# Substitutions in a minibinder against a Pseudidiomarina acetyltransferase

The starting design is a helical minibinder of 87 residues, modelled against the [ribosomal protein bS18]-alanine N-acetyltransferase of Pseudidiomarina. All structures and binding outcomes here come from prediction, and none is measured.

Target sequence: MQFNIHELHEWDETIAEIETAAVELPWSQANLASCFSPSYRVFGLYRESQPQLIGYLILHQPLADEWTIMNIVVAPEFQRQGIGTRLVDYVCQLAQQQGACIWLEVRESNQVAIRLYQRLGFMYRGSRNDYYPTATGQREAAVLMCWEPTHGSR

Starting design: MTREEIKEKGKEKLREMGVAEEVIAELDEDIERFIDELLENRGNRADRQLAKFAFRRWVEEKFRDEPEAIIPGHVNDLAAYIDRLIR

Modelled complex:
């Protein structure tokens, strides 16, 4: 199955459908739609034979050299096919070209994603156990990771 | 630039984004706490990033029942703006 990645410049309802289907604590549609604004870029992975959005990545670029991945989601039926890896690798290649680092925060419990990021060259940079107050109970630890542009080949 | 000047610039940024004064007033302590964390961690990129993520979560939790009061895009842009003022 062939895929391609390209930037989305306007809201696509499929984003909300994928978010709801794939994420335990999904962002609201309003929050997702707010990422079509000047500081943000959204990248979608599509099936080449049929224009079907199957995953997306939301990137925050408030600075030319310091970027943050805010969200990465892959539709459930396409998980375990390297879609998340392709999206992150694509953004890392953009960051390499511009000399930008990439930050992300991930829940400590999400060990699958952490291992994926490590394989792509993200490095652990810290964590906070009682970082977020909640109205309902347990605080969840966040793991901070960073990808740095490097000298080298592809 | 003083701590208070940074806080006032942050509040002005929220006004420019169209955030209501009532919401800005509720964020006064959160913005102050965020600024203090950034100042304490000037030499540590990772701790400043964690502070920005924490600020977003504090605001999200505070307005969980009022999601239209302030949107995540505004919060993330504010956090980046304040971080730049402190650098």
């Amino acid at each position: 199955m062939q895929f391609n990645i390209h930037e989305l410049h306007e809201w696509d309802e499929t984003i909300a459908e994928i978010e709801t289907a794939a994420v335990e604590l999904p962002w609201s549609q309003a929050n997702l739609a707010s990422c079509f604004s000047p500081s943000y870029r959204v990248f979608g992975l599509y099936r080449e034979s049929q224009p079907q959005l199957i995953g997306y990545l939301i990137l925050h670029q408030p600075l030319a050299d310091e970027w943050t991945i805010m969200n990465i989601v892959v539709a459930p039926e396409f998980q375990r096919q390297g879609i998340g890896t392709r999206l992150v690798d694509y953004v890392c290649q953009l960051a390499q070209q511009q000399g930008a680092c990439i930050w992300l925060e991930v829940r400590e419990s999400n060990q699958v994603a952490i291992r994926l990021y490590q394989r792509l060259g993200f490095m652990y940079r810290g964590s906070r156990n009682d970082y977020y107050p909640t109205a309902t109970g347990q605080r969840e630890a966040a793991v901070l990771m960073c990808w740095e542009p490097t000298h080298g080949s592809r | 630039m003083t701590r208070e000047e940074i806080k006032e610039k942050g509040k002005e940024k929220l006004r420019e984004m169209g955030v209501a004064e009532e919401v800005i007033a509720e964020l006064d302590e959160d913005i102050e706490r965020f600024i203090d964390e950034l100042l304490e961690n000037r030499g540590n990129r990772a701790d400043r990033q964690l502070a920005k993520f924490a600020f977003r979560r504090w605001v999200e939790e505070k307005f969980r029942d009022e999601p239209e009061a302030i949107i995540p895009g505004h919060v993330n842009d504010l956090a980046a703006y304040i971080d730049r003022l402190i650098r």

The binder meets the target mainly through helices 3 and 4. On helix 3, Arg45, Ala46 and Gln49 gather around target Trp103, Phe53 rests on the target's strands, and Lys52 and Arg57 form salt bridges with target Glu66 and Glu105, respectively. Helix 4 runs past target Asn31, Ser39, Tyr40, His60 and Pro62.

Each variant is built on and compared with the current lead, the best design so far, which is initially the starting design.

## Arg45Tyr

Binder Arg45, in helix 3, lies against target Trp103 and forms a salt bridge with target Glu148. Is the Arg45Tyr variant predicted to weaken or strengthen the association with the target?

Result: It is predicted to weaken it, so arginine stays. Tyrosine packs against and hydrogen-bonds to target Glu66 and Trp103. Binder Gln49 gains a hydrogen bond to target Glu66, while binder Ala46 loses contact with target Trp103. The new contacts probably fail to repay the lost salt bridge.

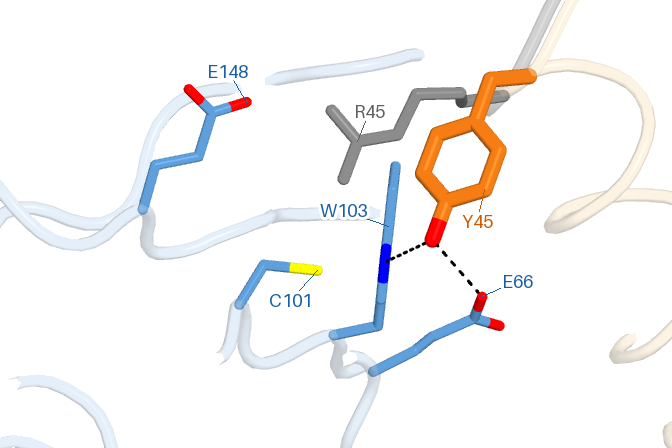
Arg45Tyr beside target Glu66, Trp103 and Glu148, with the old side chain in gray, the new one in orange and target residues in blue. The close-ups each come from a single predicted structure, whose polar contacts are dashed; the text follows the consensus of the predictions, so the two can differ.

## Trp58Phe

Binder Trp58, in helix 3, has no consistent contact with the target. Does Trp58Phe bring about stronger predicted binding than that of the current lead?

Result: No; predicted binding roughly matches the lead, which keeps tryptophan. Phenylalanine also makes no lasting contact, which may explain the tolerance. Binder Gln49 gains a hydrogen bond to target Glu66, without evident benefit.

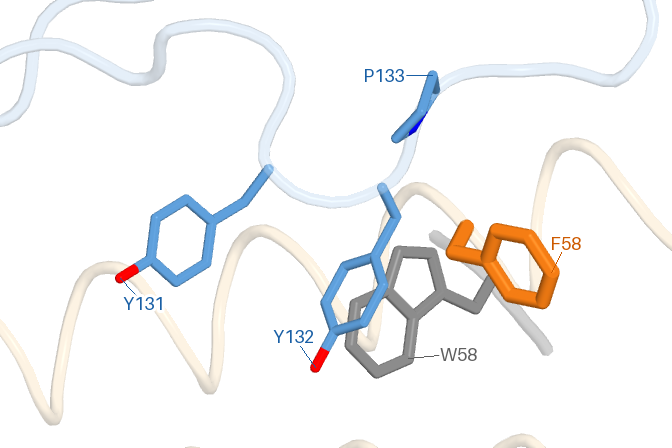
Trp58Phe with target Tyr131, Tyr132 and Pro133.

## Leu50Gln

Binder Leu50, in helix 3, rests against target Arg128 and Leu144, and its backbone hydrogen-bonds to target Tyr131. Is the Leu50Gln variant predicted to be an improvement on the current lead?

Result: Yes, a predicted improvement, and it becomes the current lead. Glutamine retains only the packing against target Leu144, so the contacts alone do not explain the gain. A neutral polar side chain may suit the surroundings of the target's charged Arg128 better than a hydrophobic one.

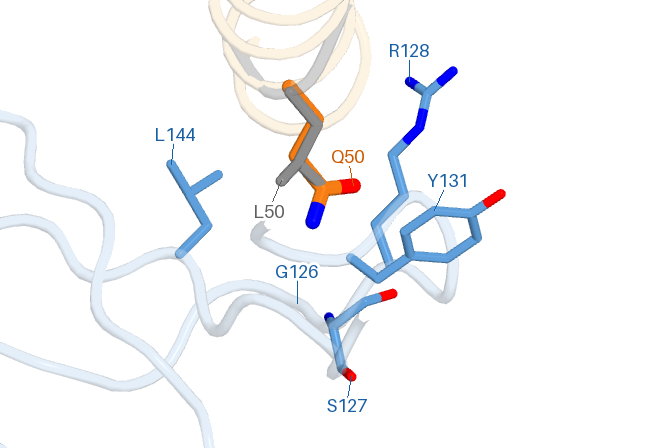
Leu50Gln with target Ser127, Arg128, Tyr131 and Leu144.

## Glu60Arg

Binder Glu60, in helix 3, only grazes target Trp27. Is the Glu60Arg variant predicted to be the better binder here?

Result: No, it is predicted to be comparable, and glutamate stays. Arginine makes the same marginal contact, suggesting that charge matters little at this position.

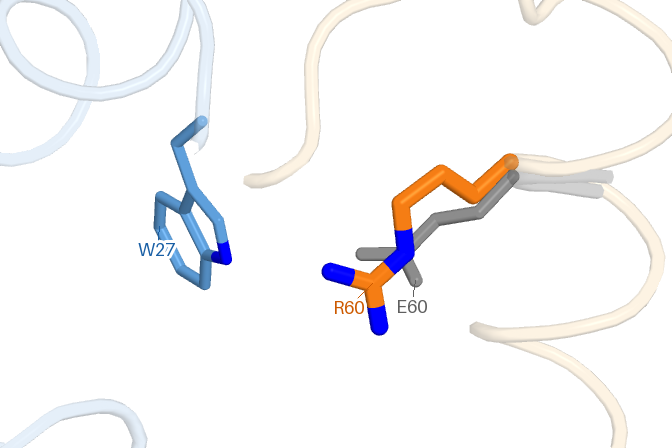
Glu60Arg with target Trp27.

## Asp77Tyr

Binder Asp77, in helix 4, hydrogen-bonds to target Ser39 and His60. Is Asp77Tyr expected to be affinity-enhancing or affinity-reducing?

Result: It is expected to reduce affinity and is set aside. Tyrosine loses the hydrogen bonds and merely brushes target His60. Its long aromatic side chain probably cannot place an acceptor where the compact carboxylate does.

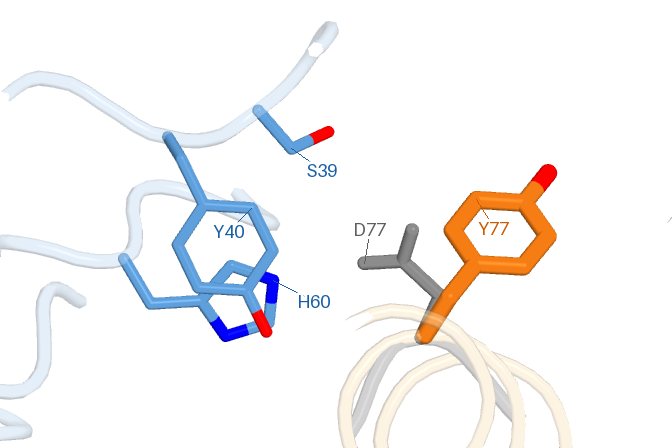
Asp77Tyr with target Ser39, Tyr40 and His60.

## Ile71Thr

Binder Ile71, in the loop before helix 4, lies against target Ser34. How is Ile71Thr predicted to alter the way the binder recognises the target?

Result: Predicted recognition is essentially unchanged, and isoleucine stays. Threonine touches target Asn31 as well as Ser34. Either branched side chain seems adequate beside these polar residues.

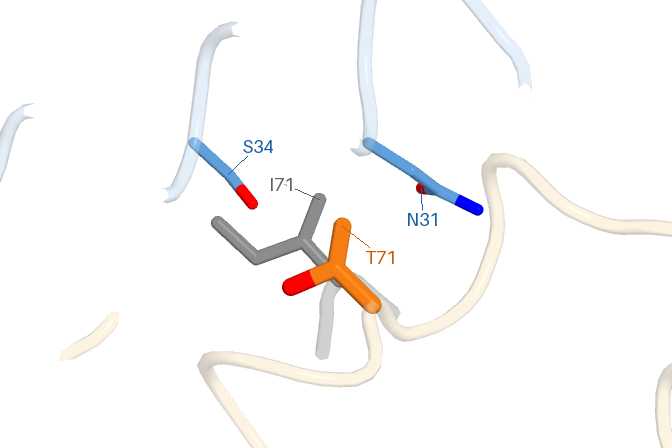
Ile71Thr with target Asn31 and Ser34.

## Arg84Gln

Binder Arg84, in helix 4, makes only glancing contact with target Pro62 and Leu63. Does the Arg84Gln variant weaken or strengthen the modelled association?

Result: It does neither in the model, so the lead stands. Glutamine settles against target Leu63, but this contact appears too peripheral to matter.

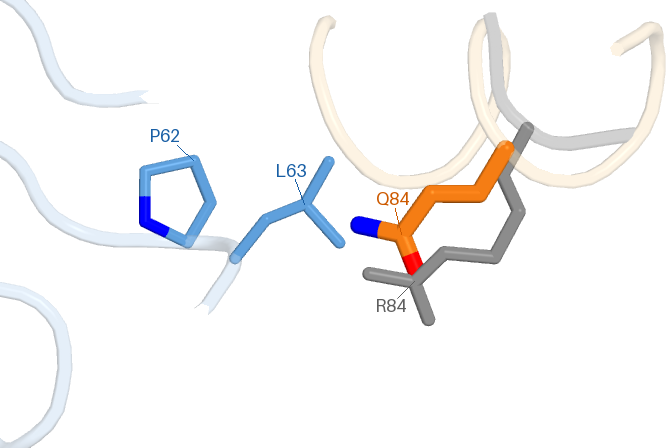
Arg84Gln with target Pro62 and Leu63.

## Gln50Tyr

In the current lead, Gln50 of helix 3 packs against target Leu144. Does Gln50Tyr bring about stronger predicted binding?

Result: No, predicted binding weakens, and glutamine stays. Tyrosine lies against target Arg128, Tyr131 and Leu144 and hydrogen-bonds to the backbone of that arginine. These added contacts do not account for the loss, though the bulky ring may be awkward to accommodate.

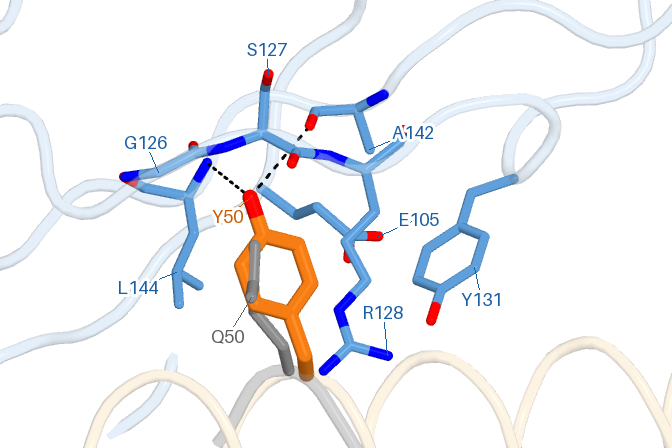
Gln50Tyr with target Arg128, Tyr131, Leu144 and their neighbours.

## Ala54Gly

In the current lead, Ala54 of helix 3 just reaches target Arg128. Is the Ala54Gly variant predicted to be an improvement?

Result: No, the prediction is roughly equal, and alanine stays. The glycine backbone hydrogen-bonds to target Tyr131, and the backbone of binder Gln50 does so to target Arg128. Glycine's tendency to destabilise helices may offset these gains.

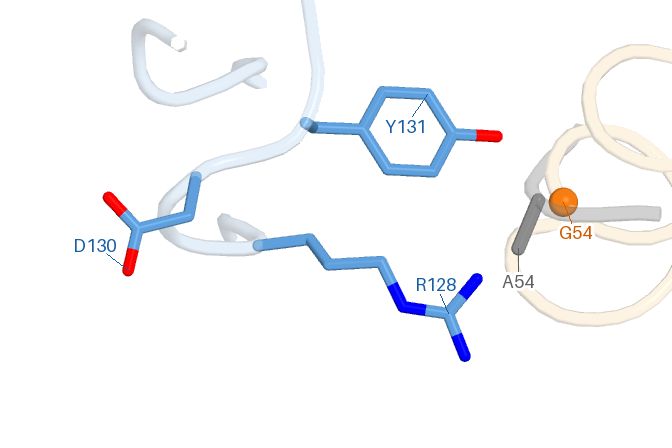
Ala54Gly with target Arg128, Asp130 and Tyr131.

## Arg64Lys

Binder Arg64, in the loop after helix 3, lightly touches target Pro133. Is the Arg64Lys variant predicted to be the better binder?

Result: No, it is predicted to be comparable and is not kept. Lysine has no persistent target contact, and the salt bridge from binder Glu61 to target Arg139 disappears. Neither lost contact seems to contribute much.

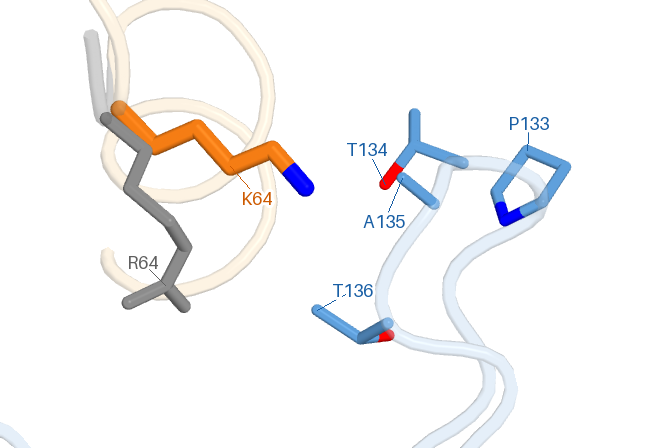
Arg64Lys with target Pro133 through Thr136.

## Pro67Glu

Binder Pro67, in the same loop, skims target Ser28 and Asn31. Is Pro67Glu expected to enhance or reduce affinity?

Result: It is expected to do neither, so proline stays. Glutamate hydrogen-bonds to target Ser28, but such a bond from a flexible loop may offer little advantage over bonding to water.

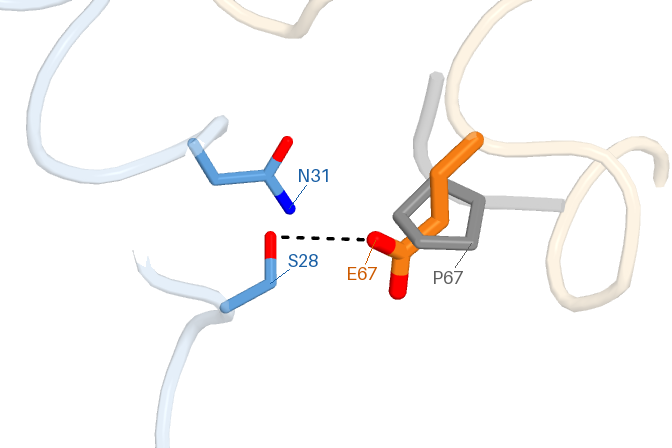
Pro67Glu with target Ser28 and Asn31.

## Arg84Met

Binder Arg84, in helix 4, sits at the fringe of target Pro62 and Leu63. How does Arg84Met alter predicted recognition of the target?

Result: Predicted recognition is about the same, and arginine stays. Methionine scarcely reaches target Leu63, while binder Arg56 picks up contact with target Trp27. Charged, polar and hydrophobic residues fare alike at position 84, suggesting that it carries little of the interface.

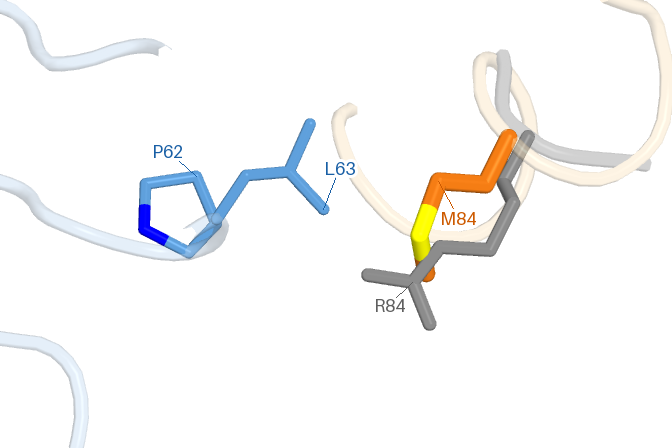
Arg84Met with target Pro62 and Leu63.

## Gln50Asp

Binder Gln50 reaches from helix 3 to target Leu144. Is the Gln50Asp variant predicted to weaken or strengthen the association?

Result: It is predicted to weaken it, so glutamine stays. Aspartate forms a salt bridge with target Arg128 but gives up target Leu144. The lost packing and the cost of partly burying a charge may outweigh the bridge. Together with leucine and tyrosine, this suggests a preference for a neutral, polar side chain of moderate size.

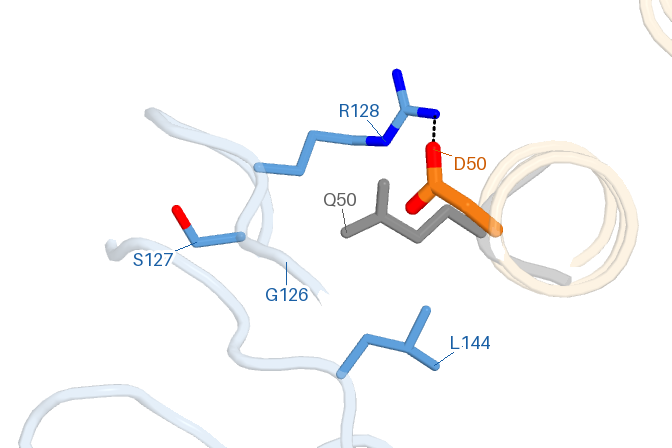
Gln50Asp with target Ser127, Arg128 and Leu144.

## Arg45Tyr on the Leu50Gln background

In the current lead, Arg45 of helix 3 still lies against target Trp103 and pairs with target Glu148. Does Arg45Tyr bring about stronger predicted binding in this setting?

Result: No, predicted binding weakens, and arginine is retained. Tyrosine again packs against and hydrogen-bonds to target Glu66 and Trp103. The same outcome on both backgrounds supports the inference that the charge pairing with target Glu148 matters.

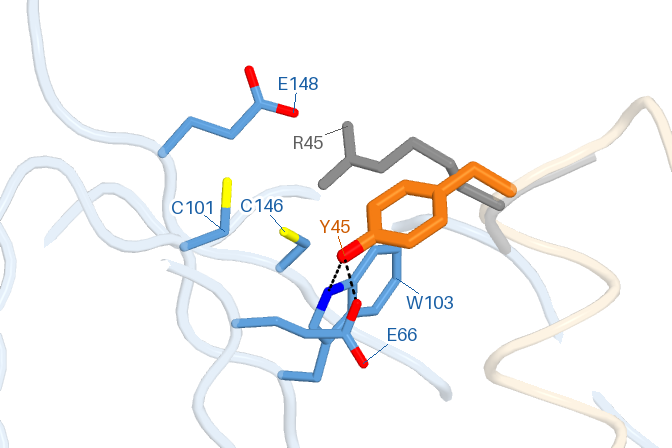
Arg45Tyr with target Glu66, Trp103, Cys146 and Glu148.

## Asp77Thr

From helix 4, binder Asp77 makes hydrogen bonds with target Ser39 and His60. Is the Asp77Thr variant predicted to improve on the current lead?

Result: No, it is a predicted step backward and is dropped. Threonine only grazes target Tyr40 and His60. A small replacement and a large one both lose the hydrogen bonds and fare worse, so the missing carboxylate is a likelier cause than size alone.

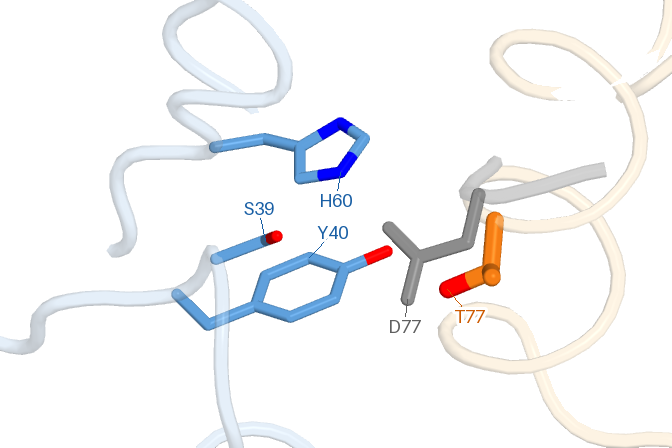
Asp77Thr with target Ser39, Tyr40 and His60.

## Phe53Lys

Binder Phe53, in helix 3, sits against target Thr68, Leu104, Glu105 and Leu144. Is the Phe53Lys variant predicted to be the better binder?

Result: No, it is predicted to be far worse, and phenylalanine stays. The variant cannot be placed reliably on the target, so its contacts are unknown. The ring probably anchors helix 3 on the target's strands, where a flexible, charged lysine would pack poorly and be costly to bury.

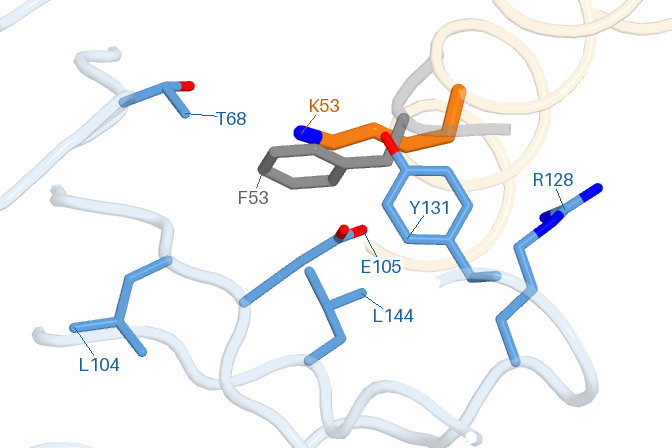
Phe53Lys with target Thr68, Leu104, Glu105 and Leu144.

## Pro72Leu

Binder Pro72, at the start of helix 4, rests against target Asn31. Is Pro72Leu expected to be affinity-enhancing or affinity-reducing?

Result: It is expected to enhance affinity greatly, and the variant becomes the current lead. Leucine nestles among target Trp27, Asn31, Leu32 and Cys35, and its backbone hydrogen-bonds to that asparagine. Binder Phe53, Glu60 and Arg64 also gain packing against target Trp103, Trp27 and Leu25, respectively. Leucine probably covers a largely hydrophobic patch beyond proline's reach, and it has the backbone NH that proline lacks.

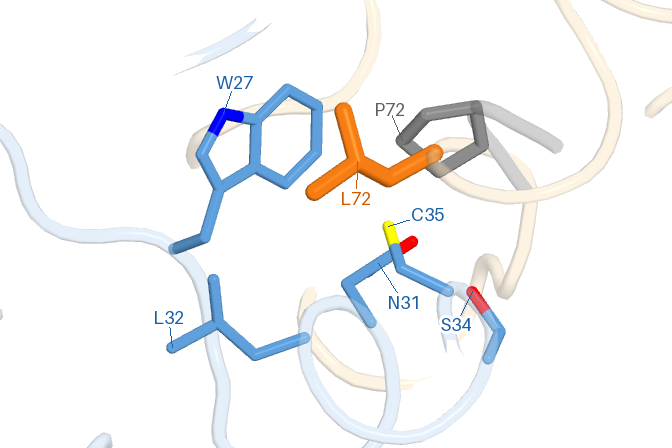
Pro72Leu with target Trp27, Asn31, Leu32 and Cys35.

## Asn76Trp

In the current lead, Asn76 of helix 4 hydrogen-bonds to target Tyr40 and touches target His60 and Met70. How is Asn76Trp predicted to alter recognition of the target?

Result: Predicted recognition is about the same, and asparagine stays. Tryptophan spreads over target Tyr40, His60, Thr68 and Met70 but loses the hydrogen bond, plausibly an even trade.

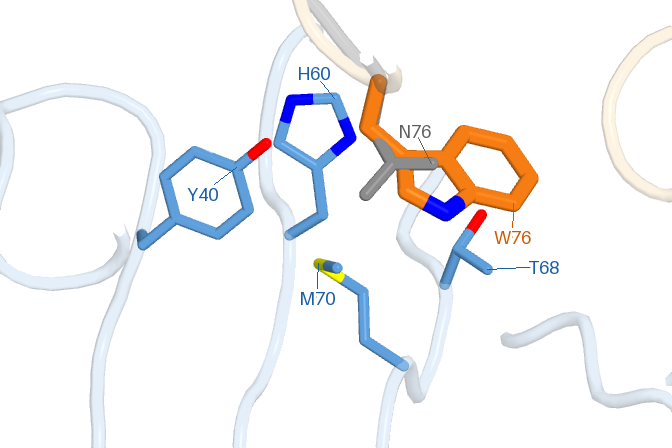
Asn76Trp with target Tyr40, His60, Thr68 and Met70.

## What does this target want from a binder?

The best design overall is Leu50Gln/Pro72Leu. It is predicted to bind far better than the starting design, and its interface is modelled with confidence.

Final design: MTREEIKEKGKEKLREMGVAEEVIAELDEDIERFIDELLENRGNRADRQQAKFAFRRWVEEKFRDEPEAIILGHVNDLAAYIDRLIR

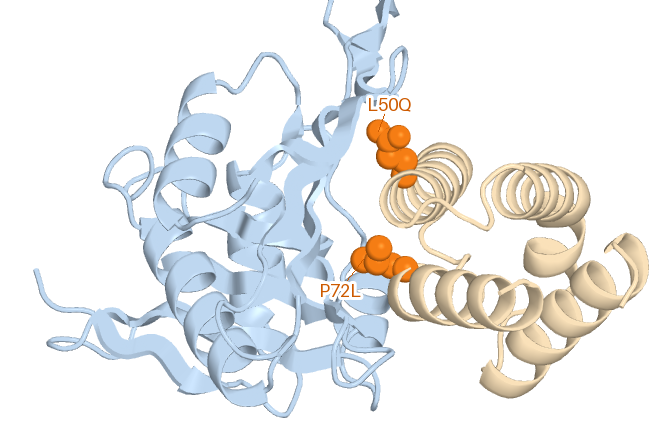
The final complex, with the target in pale blue, the binder in pale orange and the Leu50Gln/Pro72Leu side chains as orange spheres.

The predictions favor hydrophobic anchors on both main helices: phenylalanine at binder position 53 against the target's strands, and leucine at 72 against target Trp27, Leu32 and Cys35. Around these they favor well-matched polar residues, with arginine at 45 for target Trp103 and Glu148, and aspartate at 77 for target Ser39 and His60. At binder position 50 they prefer neutral glutamine, which in the final model touches target Leu144 and hydrogen-bonds to the backbone of target Ser127. The salt bridges from binder Glu37, Lys52, Arg57 and Arg87 appear in both the starting and final models, but no variant tests them.

The substitutions tried at binder positions 54, 58, 60, 64, 67, 71, 76 and 84 make little predicted difference, even when they add contacts. The predictions disfavor tyrosine at 45, tyrosine or aspartate at 50, tyrosine or threonine at 77 and, most strongly, lysine in place of the aromatic ring at 53.